User: The target is an Acidobacteriota bacterium's response regulatory domain-containing protein.

Target sequence: MPRVLIVDDQKFVRDALRDLLAAKEPYWELSEAANGHEAVDLVRRTTPEVVVLDIVMDGMGGVAAAYEIQAIAPETKIVFISTHYTVGEASIITHLVGTGAFVQKADTARLLIPTIKRLLEEAGQPA

Starting nanobody, numbered sequentially: EVQLVESGGGVVQPGGSLRLSCVASRIISSSSFFAWYRQTPGNQRDWLATILYDHLKGYADSVKGRFTVSRDNAKNTVYLQMNSLRPEDTALYYCRDFNRDYWGQGTLVTVSS

The two are predicted to dock like this:
């Protein structure tokens, strides 16, 4: 059963993403974190297969969190979500962190689940 | 509210050097992710350099080897050291705080030939 961690500092975003994933993938095990530090702590304890991670967060932002997650759980897949990003910015972040798929927040209803499934399949996990 | 203020721009001859500063109005944590960009009229802002922590740095190919990004968290400041400046480096230079998605007002660099 895939375990998916949802990370965003805005509760209504976490609620919307949780509702989307639970409705379409009822067998996925969902957890949430409200900030980068909490996300890293949960990854250390539970080692989820996928982390859906907002870039823009106060304190430890998504890029720093992804860097820390890759250090402690290198098999964990990362999907960054953001209101805006450019191809250049995605390349910079992927080069720095070593991994990550990107989905704009406006596209999550259409693209998030297919993106997670693709990453799970590349890792040999059941989708 | 977070404000970012760039300074250190000016007029310099080709081959010259400038050091830009970006001062944040609030405390910068070591996990804050900053970047430098530049913009010419009619174009989008181009990424130049990024820094995470004190040591994780990235550079665009056009500036690699000439520009160096650094930070001094005690002074709430991120720096861009620009060496071997060329006329095509003439632009308005911005810093960006990715954690809060804030931009500064920009500082103008003119490299005259």
């Amino acid at each position: 059963m895939p375990r998916v961690l949802i990370v965003d500092d805005q509760k209504f975003v976490r609620d919307a993403l949780r509702d989307l994933l639970a409705a379409k993938e009822p067998y996925w095990e969902l957890s949430e974190a409200a900030n980068g530090h909490e996300a890293v702590d949960l990854v250390r304890r539970t080692t989820p297969e996928v982390v859906v991670l907002d870039i823009v967060m106060d304190g430890m932002g998504g890029v720093a969190a992804a860097y820390e997650i890759q250090a402690i759980a290198p098999e964990t897949k990362i999907v960054f979500i953001s209101t805006h990003y450019t191809v250049g910015e995605a390349s910079i972040i992927t080069h720095l962190v070593g991994t990550g798929a990107f989905v704009q927040k406006a596209d999550t209803a259409r693209l998030l689940i297919p993106t997670i499934k693709r990453l799970l399949e590349e890792a040999g996990q059941p989708a | 509210e977070v404000q970012l203020v760039e300074s250190g721009g000016g007029v310099v001859q080709p081959g010259g050097s400038l050091r830009l500063s970006c001062v944040a109005s609030r405390i910068i944590s070591s996990s804050s992710f900053f970047a430098w960009y530049r913009q010419t009229p009619g174009n989008q802002r181009d990424w130049l350099a990024t820094i995470l922590y004190d040591h994780l740095k990235g550079y665009a190919d056009s500036v690699k080897g000439r520009f160096t990004v650094s930070r001094d968290n005690a002074k709430n400041t991120v720096y861009l050291q620009m060496n071997s400046l060329r006329p095509e480096d003439t632009a308005l230079y911005y810093c960006r705080d990715f954690n809060r998605d804030y931009w500064g007002q920009g500082t103008l660099v003119t490299v005259s030939s």

Reply: Every structure and binding outcome here comes from computation, not experiment.

User: The binder's L56 rests against target Y67, and its R100 forms a salt bridge with target D58. What do L56→P and R100→L do?

Reply: They are expected to reduce affinity sharply, so the starting design remains the reference. No reliable binding pose emerges. Proline may distort CDR2, and leucine cannot pair with a charge.

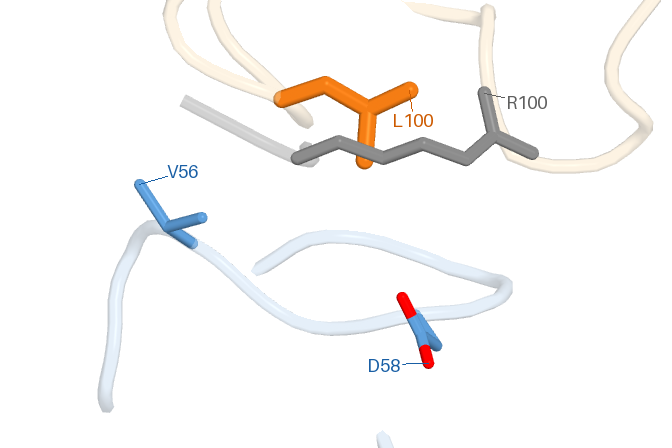
R100→L near target V56 and D58, with the old side chain gray, the new one orange and target residues blue. These views use one predicted model apiece and draw its polar contacts as dashes; a bond that most other predictions lack is treated as absent in the text.

User: What about L52→Y and L56→F? L52 touches target V63 and A64, near L56's partner Y67.

Reply: This pair is expected to hurt badly. The mutant cannot be placed with confidence; perhaps two aromatic rings crowd this target helix.

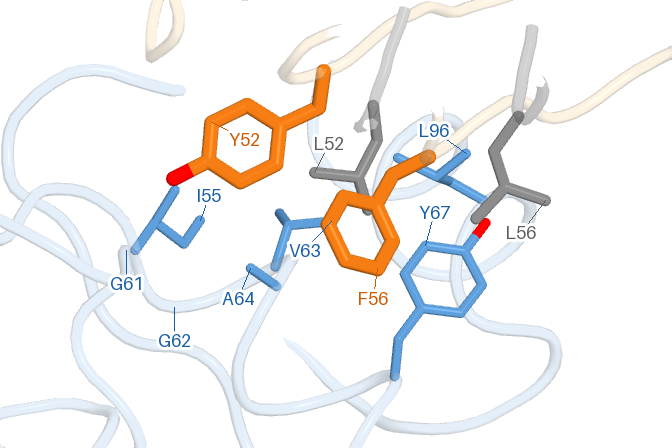
L52→Y and L56→F near target V63, A64 and Y67.

User: In CDR1, S29 grazes target G59, while F33 contacts target V63, I93 and L96. How do S29→F and F33→L fare?

Reply: They are expected to reduce affinity greatly. The pose is uncertain, but leucine may underfill the hydrophobic patch that the ring covers.

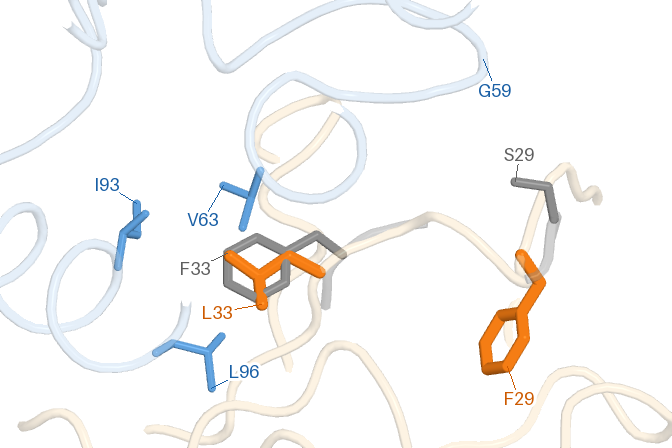
S29→F and F33→L near target G59, V63, I93 and L96.

User: And S31→E with R100→M? S31 touches target M60, and R100 pairs with target D58.

Reply: Predicted affinity is about unchanged, and the reference stays. E31 keeps the M60 contact and hydrogen-bonds to target H37, while M100 lies against D58 without a salt bridge. Gains and losses may cancel.

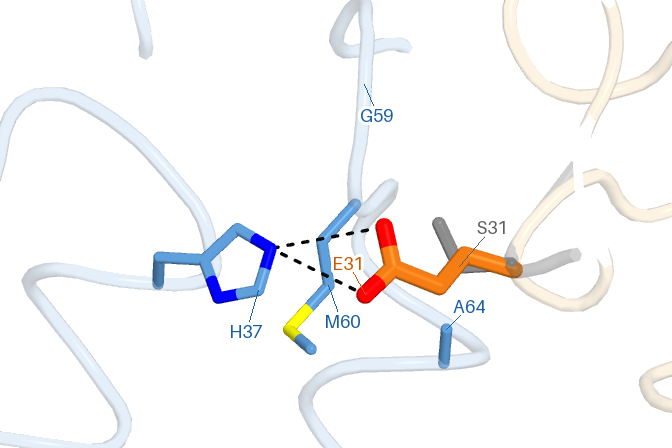
S31→E near target H37, G59 and M60.

User: F33 covers the hydrophobic patch, and CDR3's F98 leans on target E89. What happens with F33→Y and F98→D?

Reply: The mutant is expected to hurt binding severely and yields no dependable complex. Burying a hydroxyl could be costly, as could placing an acid beside E89.

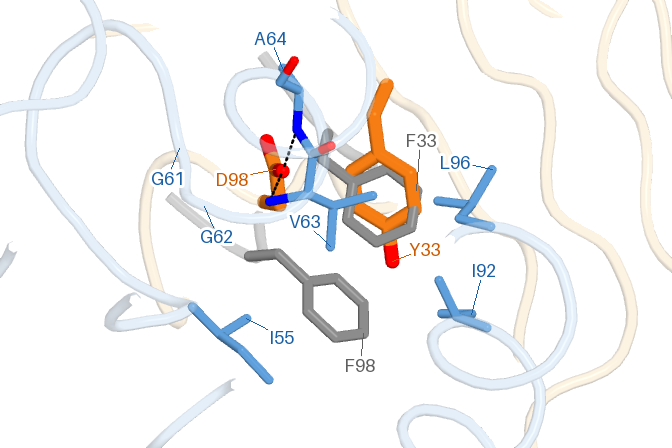
F33→Y and F98→D near target V63, I92 and L96.

User: Consider L56→F with R96→K. The leucine touches target Y67, and the arginine forms a salt bridge with target E89.

Reply: A large loss of affinity is expected, with the geometry unresolved. Lysine keeps the charge but has less reach, and phenylalanine may be too bulky.

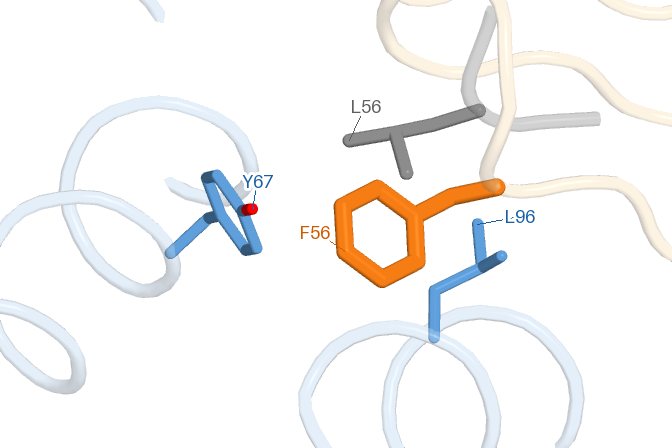
L56→F near target Y67 and L96.

User: What of F33→L, on the hydrophobic patch, with Y53→G? Y53 contacts target Y67 and hydrogen-bonds to target E68.

Reply: They are expected to hurt. L33 reaches only target V63, and G53 makes no lasting contact. Hydrogen bonds from binder Y37 to target E89 and binder N99 to target M57 also disappear, while framework contacts form with target H95, suggesting that the binder shifts.

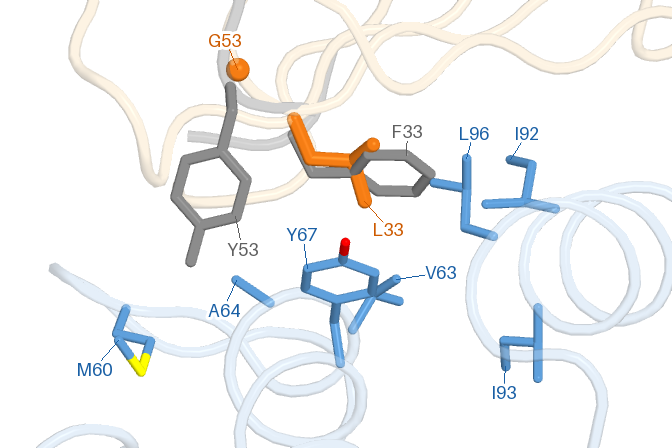
F33→L and Y53→G near target V63, Y67, I93 and L96.

User: In CDR2, T50 touches target I92, and G58 has no stable partner. What follows from T50→V and G58→M?

Reply: They are expected to enhance affinity, and this mutant becomes the reference. V50 keeps the I92 contact, M58 reaches target I92 and H95, and binder S31 gains a hydrogen bond to target G59's backbone. More nonpolar coverage of the helix probably helps, though the two mutations' contributions cannot be separated.

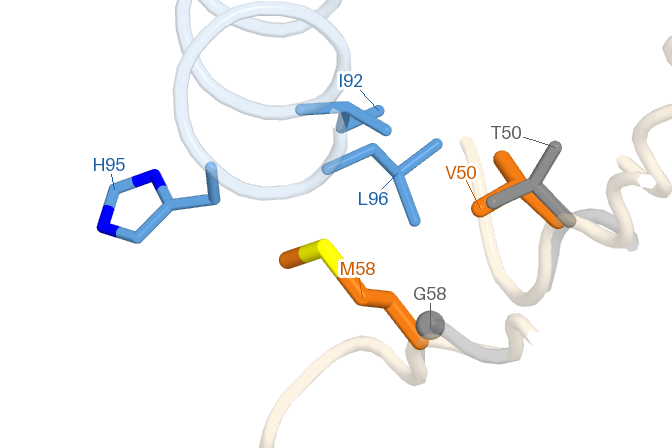
T50→V and G58→M near target I92, H95 and L96.

User: In CDR3, R96 pairs with target E89, and D101 touches target V56. How about R96→L and D101→F?

Reply: The pair is expected to reduce affinity. F101 lies against target H84 and Y85, but the new leucine only brushes Y85, and binder F33 loses target I93. The added packing may not repay the lost salt bridge.

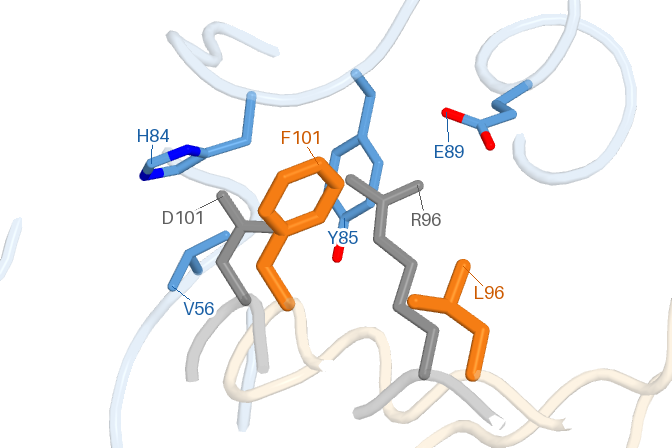
R96→L and D101→F near target V56, H84, Y85 and E89.

User: Y53 engages target Y67 and E68, and F98 meets target E89. What do Y53→F and F98→N do?

Reply: They are expected to hurt greatly, leaving no trustworthy pose. Losing the hydroxyl that can bond to E68 may matter, as may losing F98's nonpolar bulk.

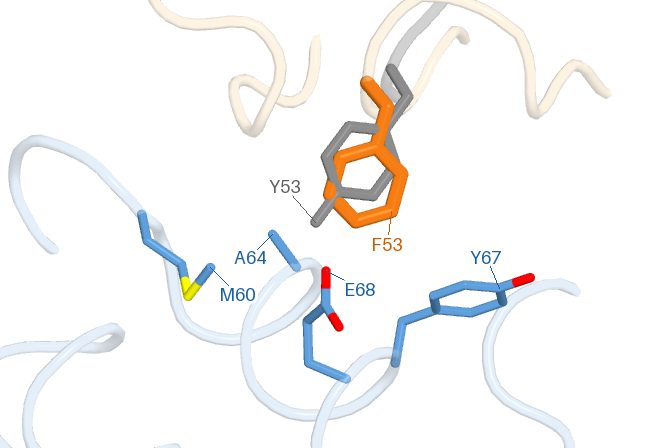
Y53→F near target Y67 and E68.

User: And F98→M with D101→E, where the old residues touch target E89 and V56, respectively?

Reply: These mutations are expected to reduce affinity. M98 keeps E89, and both new residues contact target Y85, with M98 adding a backbone hydrogen bond. However, binder L52 loses target Y67, and binder N99 loses its bond to target G59, which may outweigh the gains.

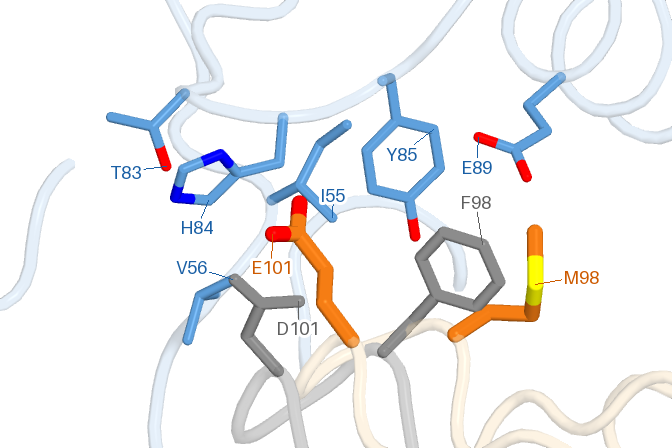
F98→M and D101→E near target V56, Y85 and E89.

User: Y53 and L56 both touch target Y67, and Y53 also bonds to target E68. What about Y53→L and L56→F?

Reply: Affinity is expected to fall steeply. No clear placement is found, but swapping aromatic and aliphatic shapes may spoil the fit around Y67, and leucine cannot supply the E68 bond.

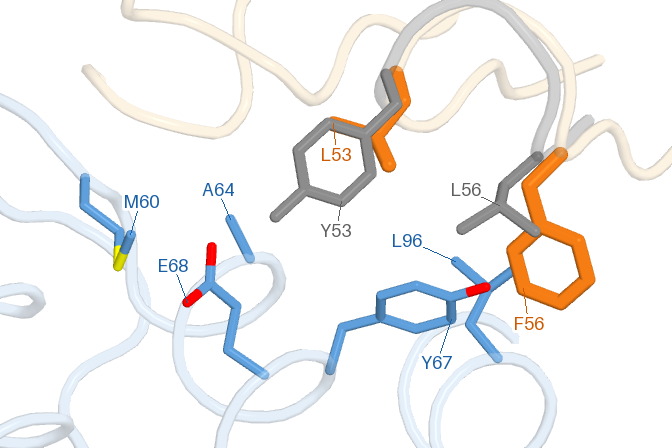
Y53→L and L56→F near target Y67, E68 and L96.

User: N99 hydrogen-bonds to the backbone of target M57 and G59, and D101 touches target V56. How do N99→Y and D101→L fare?

Reply: They are expected to hurt substantially. Y99 contacts target I55, V56, G61 and V63 and bonds to the backbone of V63 and A64, while L101 merely skims target H84. The original loop bonds vanish and binder S31, F33 and L52 lose contacts, so the large ring may displace its neighbors.

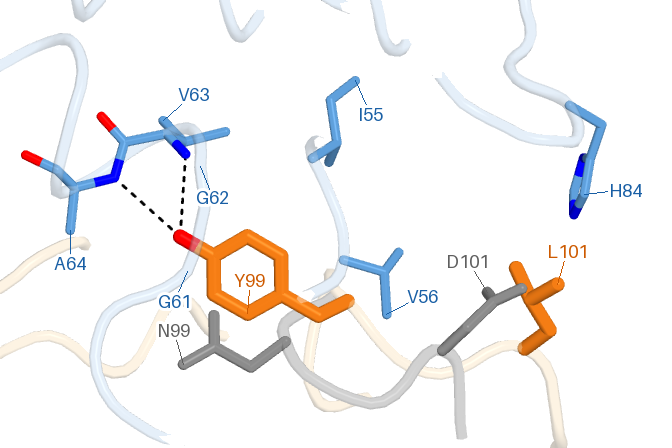
N99→Y and D101→L near target I55, V56, V63 and H84.

User: S31 engages target G59 and M60, and L56 meets target Y67. What happens with S31→L and L56→A?

Reply: This mutant is expected to reduce affinity markedly, and its contacts cannot be assigned reliably. Leucine lacks serine's hydroxyl, and alanine may fall short of Y67.

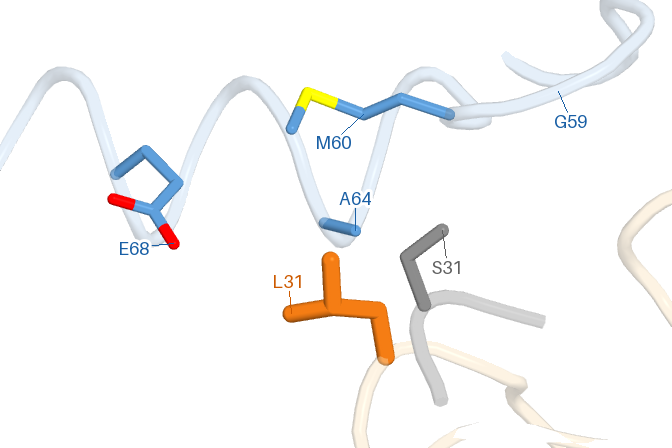
S31→L near target G59 and M60.

User: Take Y53→F with F98→Q, changing the partners of target Y67, E68 and E89. What is predicted?

Reply: They are expected to hurt badly, with no convincing complex. This echoes Y53→F with F98→N, but both mutants remove the hydroxyl and make position 98 polar, so either change could be responsible.

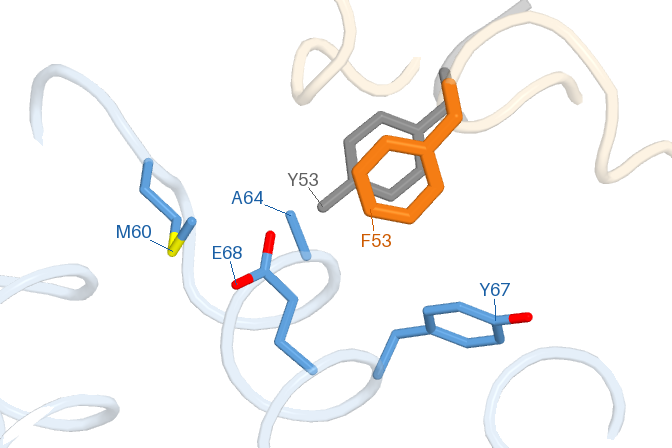
Y53→F near target A64, Y67 and E68.

User: In the reference, L52 touches target A64 and Y67, and M58 touches target I92 and H95. What of L52→V and M58→L?

Reply: A large drop in affinity is expected. The binding arrangement is unclear; the shorter, branched replacements may fail to reach the two helices.

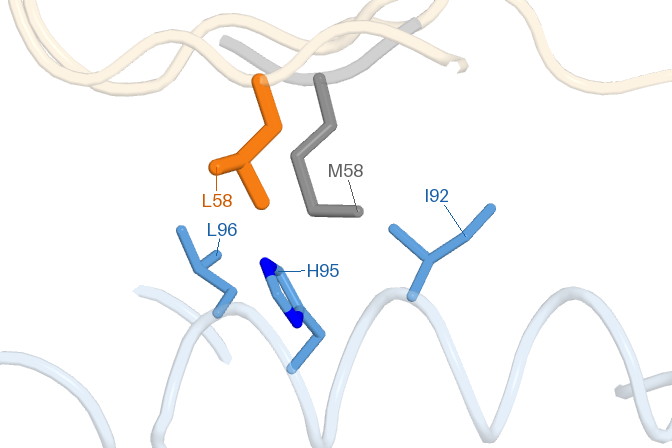
M58→L near target I92, H95 and L96.

User: F98 rests on target E89, and N99 bonds to target M57 and G59. What do F98→M and N99→D do?

Reply: They are expected to help, making this the new reference. M98 contacts target Y85 and bonds to it through its own backbone, while D99 keeps the M57 backbone bond. Binder H55 gains a hydrogen bond to target Y67 and binder L56 reaches target L96, although S31 loses its contacts. Since F98→M is predicted to hurt alongside D101→E, its value probably depends on its neighbors.

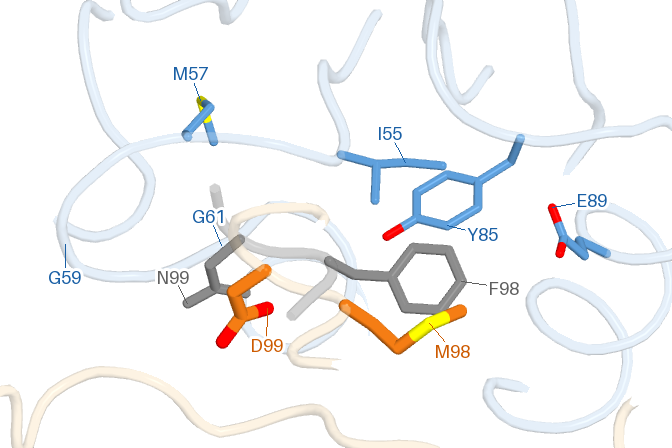
F98→M and N99→D near target M57, G59, Y85 and E89.

User: S29 now has no steady partner, and D101 touches and hydrogen-bonds to target H84. How about S29→L and D101→F?

Reply: Together they are expected to reduce affinity. L29 reaches target G59, and F101 contacts target I55, V56 and H84. Yet the H84 hydrogen bond goes, as do M98's bond and R96's contact with target Y85, possibly costing more than the packing adds.

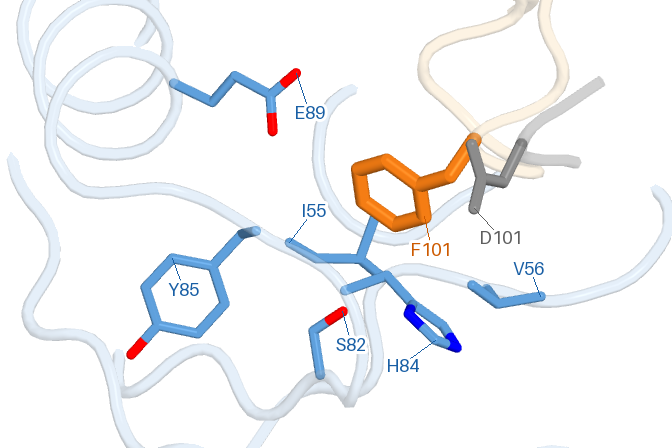
D101→F near target I55, V56, H84 and Y85.

User: What about R96→L and D101→F on this reference? R96 touches target Y85 and pairs with target E89, while D101 bonds to target H84.

Reply: Here they are expected to enhance affinity, and both are carried forward. F101 lies against target H84 and Y85, and the leucine only grazes Y85. Binder R100 gains a bond to target M57's backbone and binder L52 reaches target L96, though the salt bridge and Y37's bond to E89 are lost. The same pair is predicted to hurt without M98 and D99, so those residues may let CDR3 settle differently.

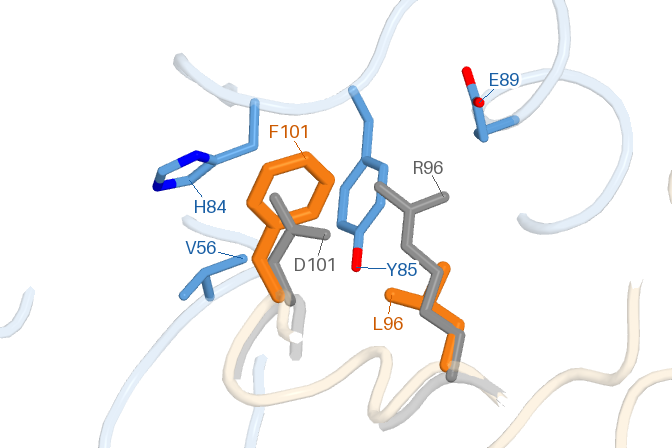
R96→L and D101→F near target V56, H84, Y85 and E89.

User: Which design is best overall, and what does this target want?

Reply: The best carries T50→V, G58→M, R96→L, F98→M, N99→D and D101→F, and is predicted to bind far better than the start.

Its sequence: EVQLVESGGGVVQPGGSLRLSCVASRIISSSSFFAWYRQTPGNQRDWLAVILYDHLKMYADSVKGRFTVSRDNAKNTVYLQMNSLRPEDTALYYCLDMDRFYWGQGTLVTVSS

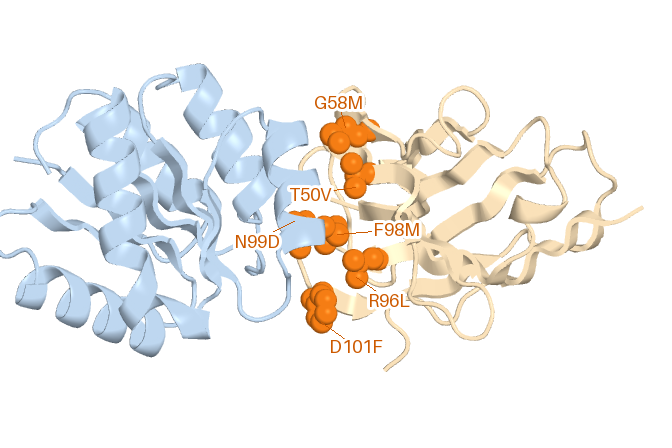
The final complex, with the target pale blue, the binder pale orange and mutated side chains as orange spheres.

The predictions favor nonpolar coverage of the target's helices at V63, A64, I92, I93, H95 and L96. The binder supplies it with aromatic F33 and W47, aliphatic V50 and L52, and long, flexible M58. Around target Y67 and E68, they favor leucine at binder position 56 and hydrogen bonds from Y53 and H55.

In CDR3, they favor M98 and F101 against the target's H84–Y85 loop, D99's backbone bonded to target M57, and R100 paired with target D58, though that charge appears replaceable alongside S31→E. F101 is favored only together with binder L96, M98 and D99.

They disfavor mutants that shrink F33, reshape L52 or L56, strip Y53's hydroxyl, make position 98 polar or put a large ring at 99. Every mutant changes two positions, so these warnings about single positions remain inferences.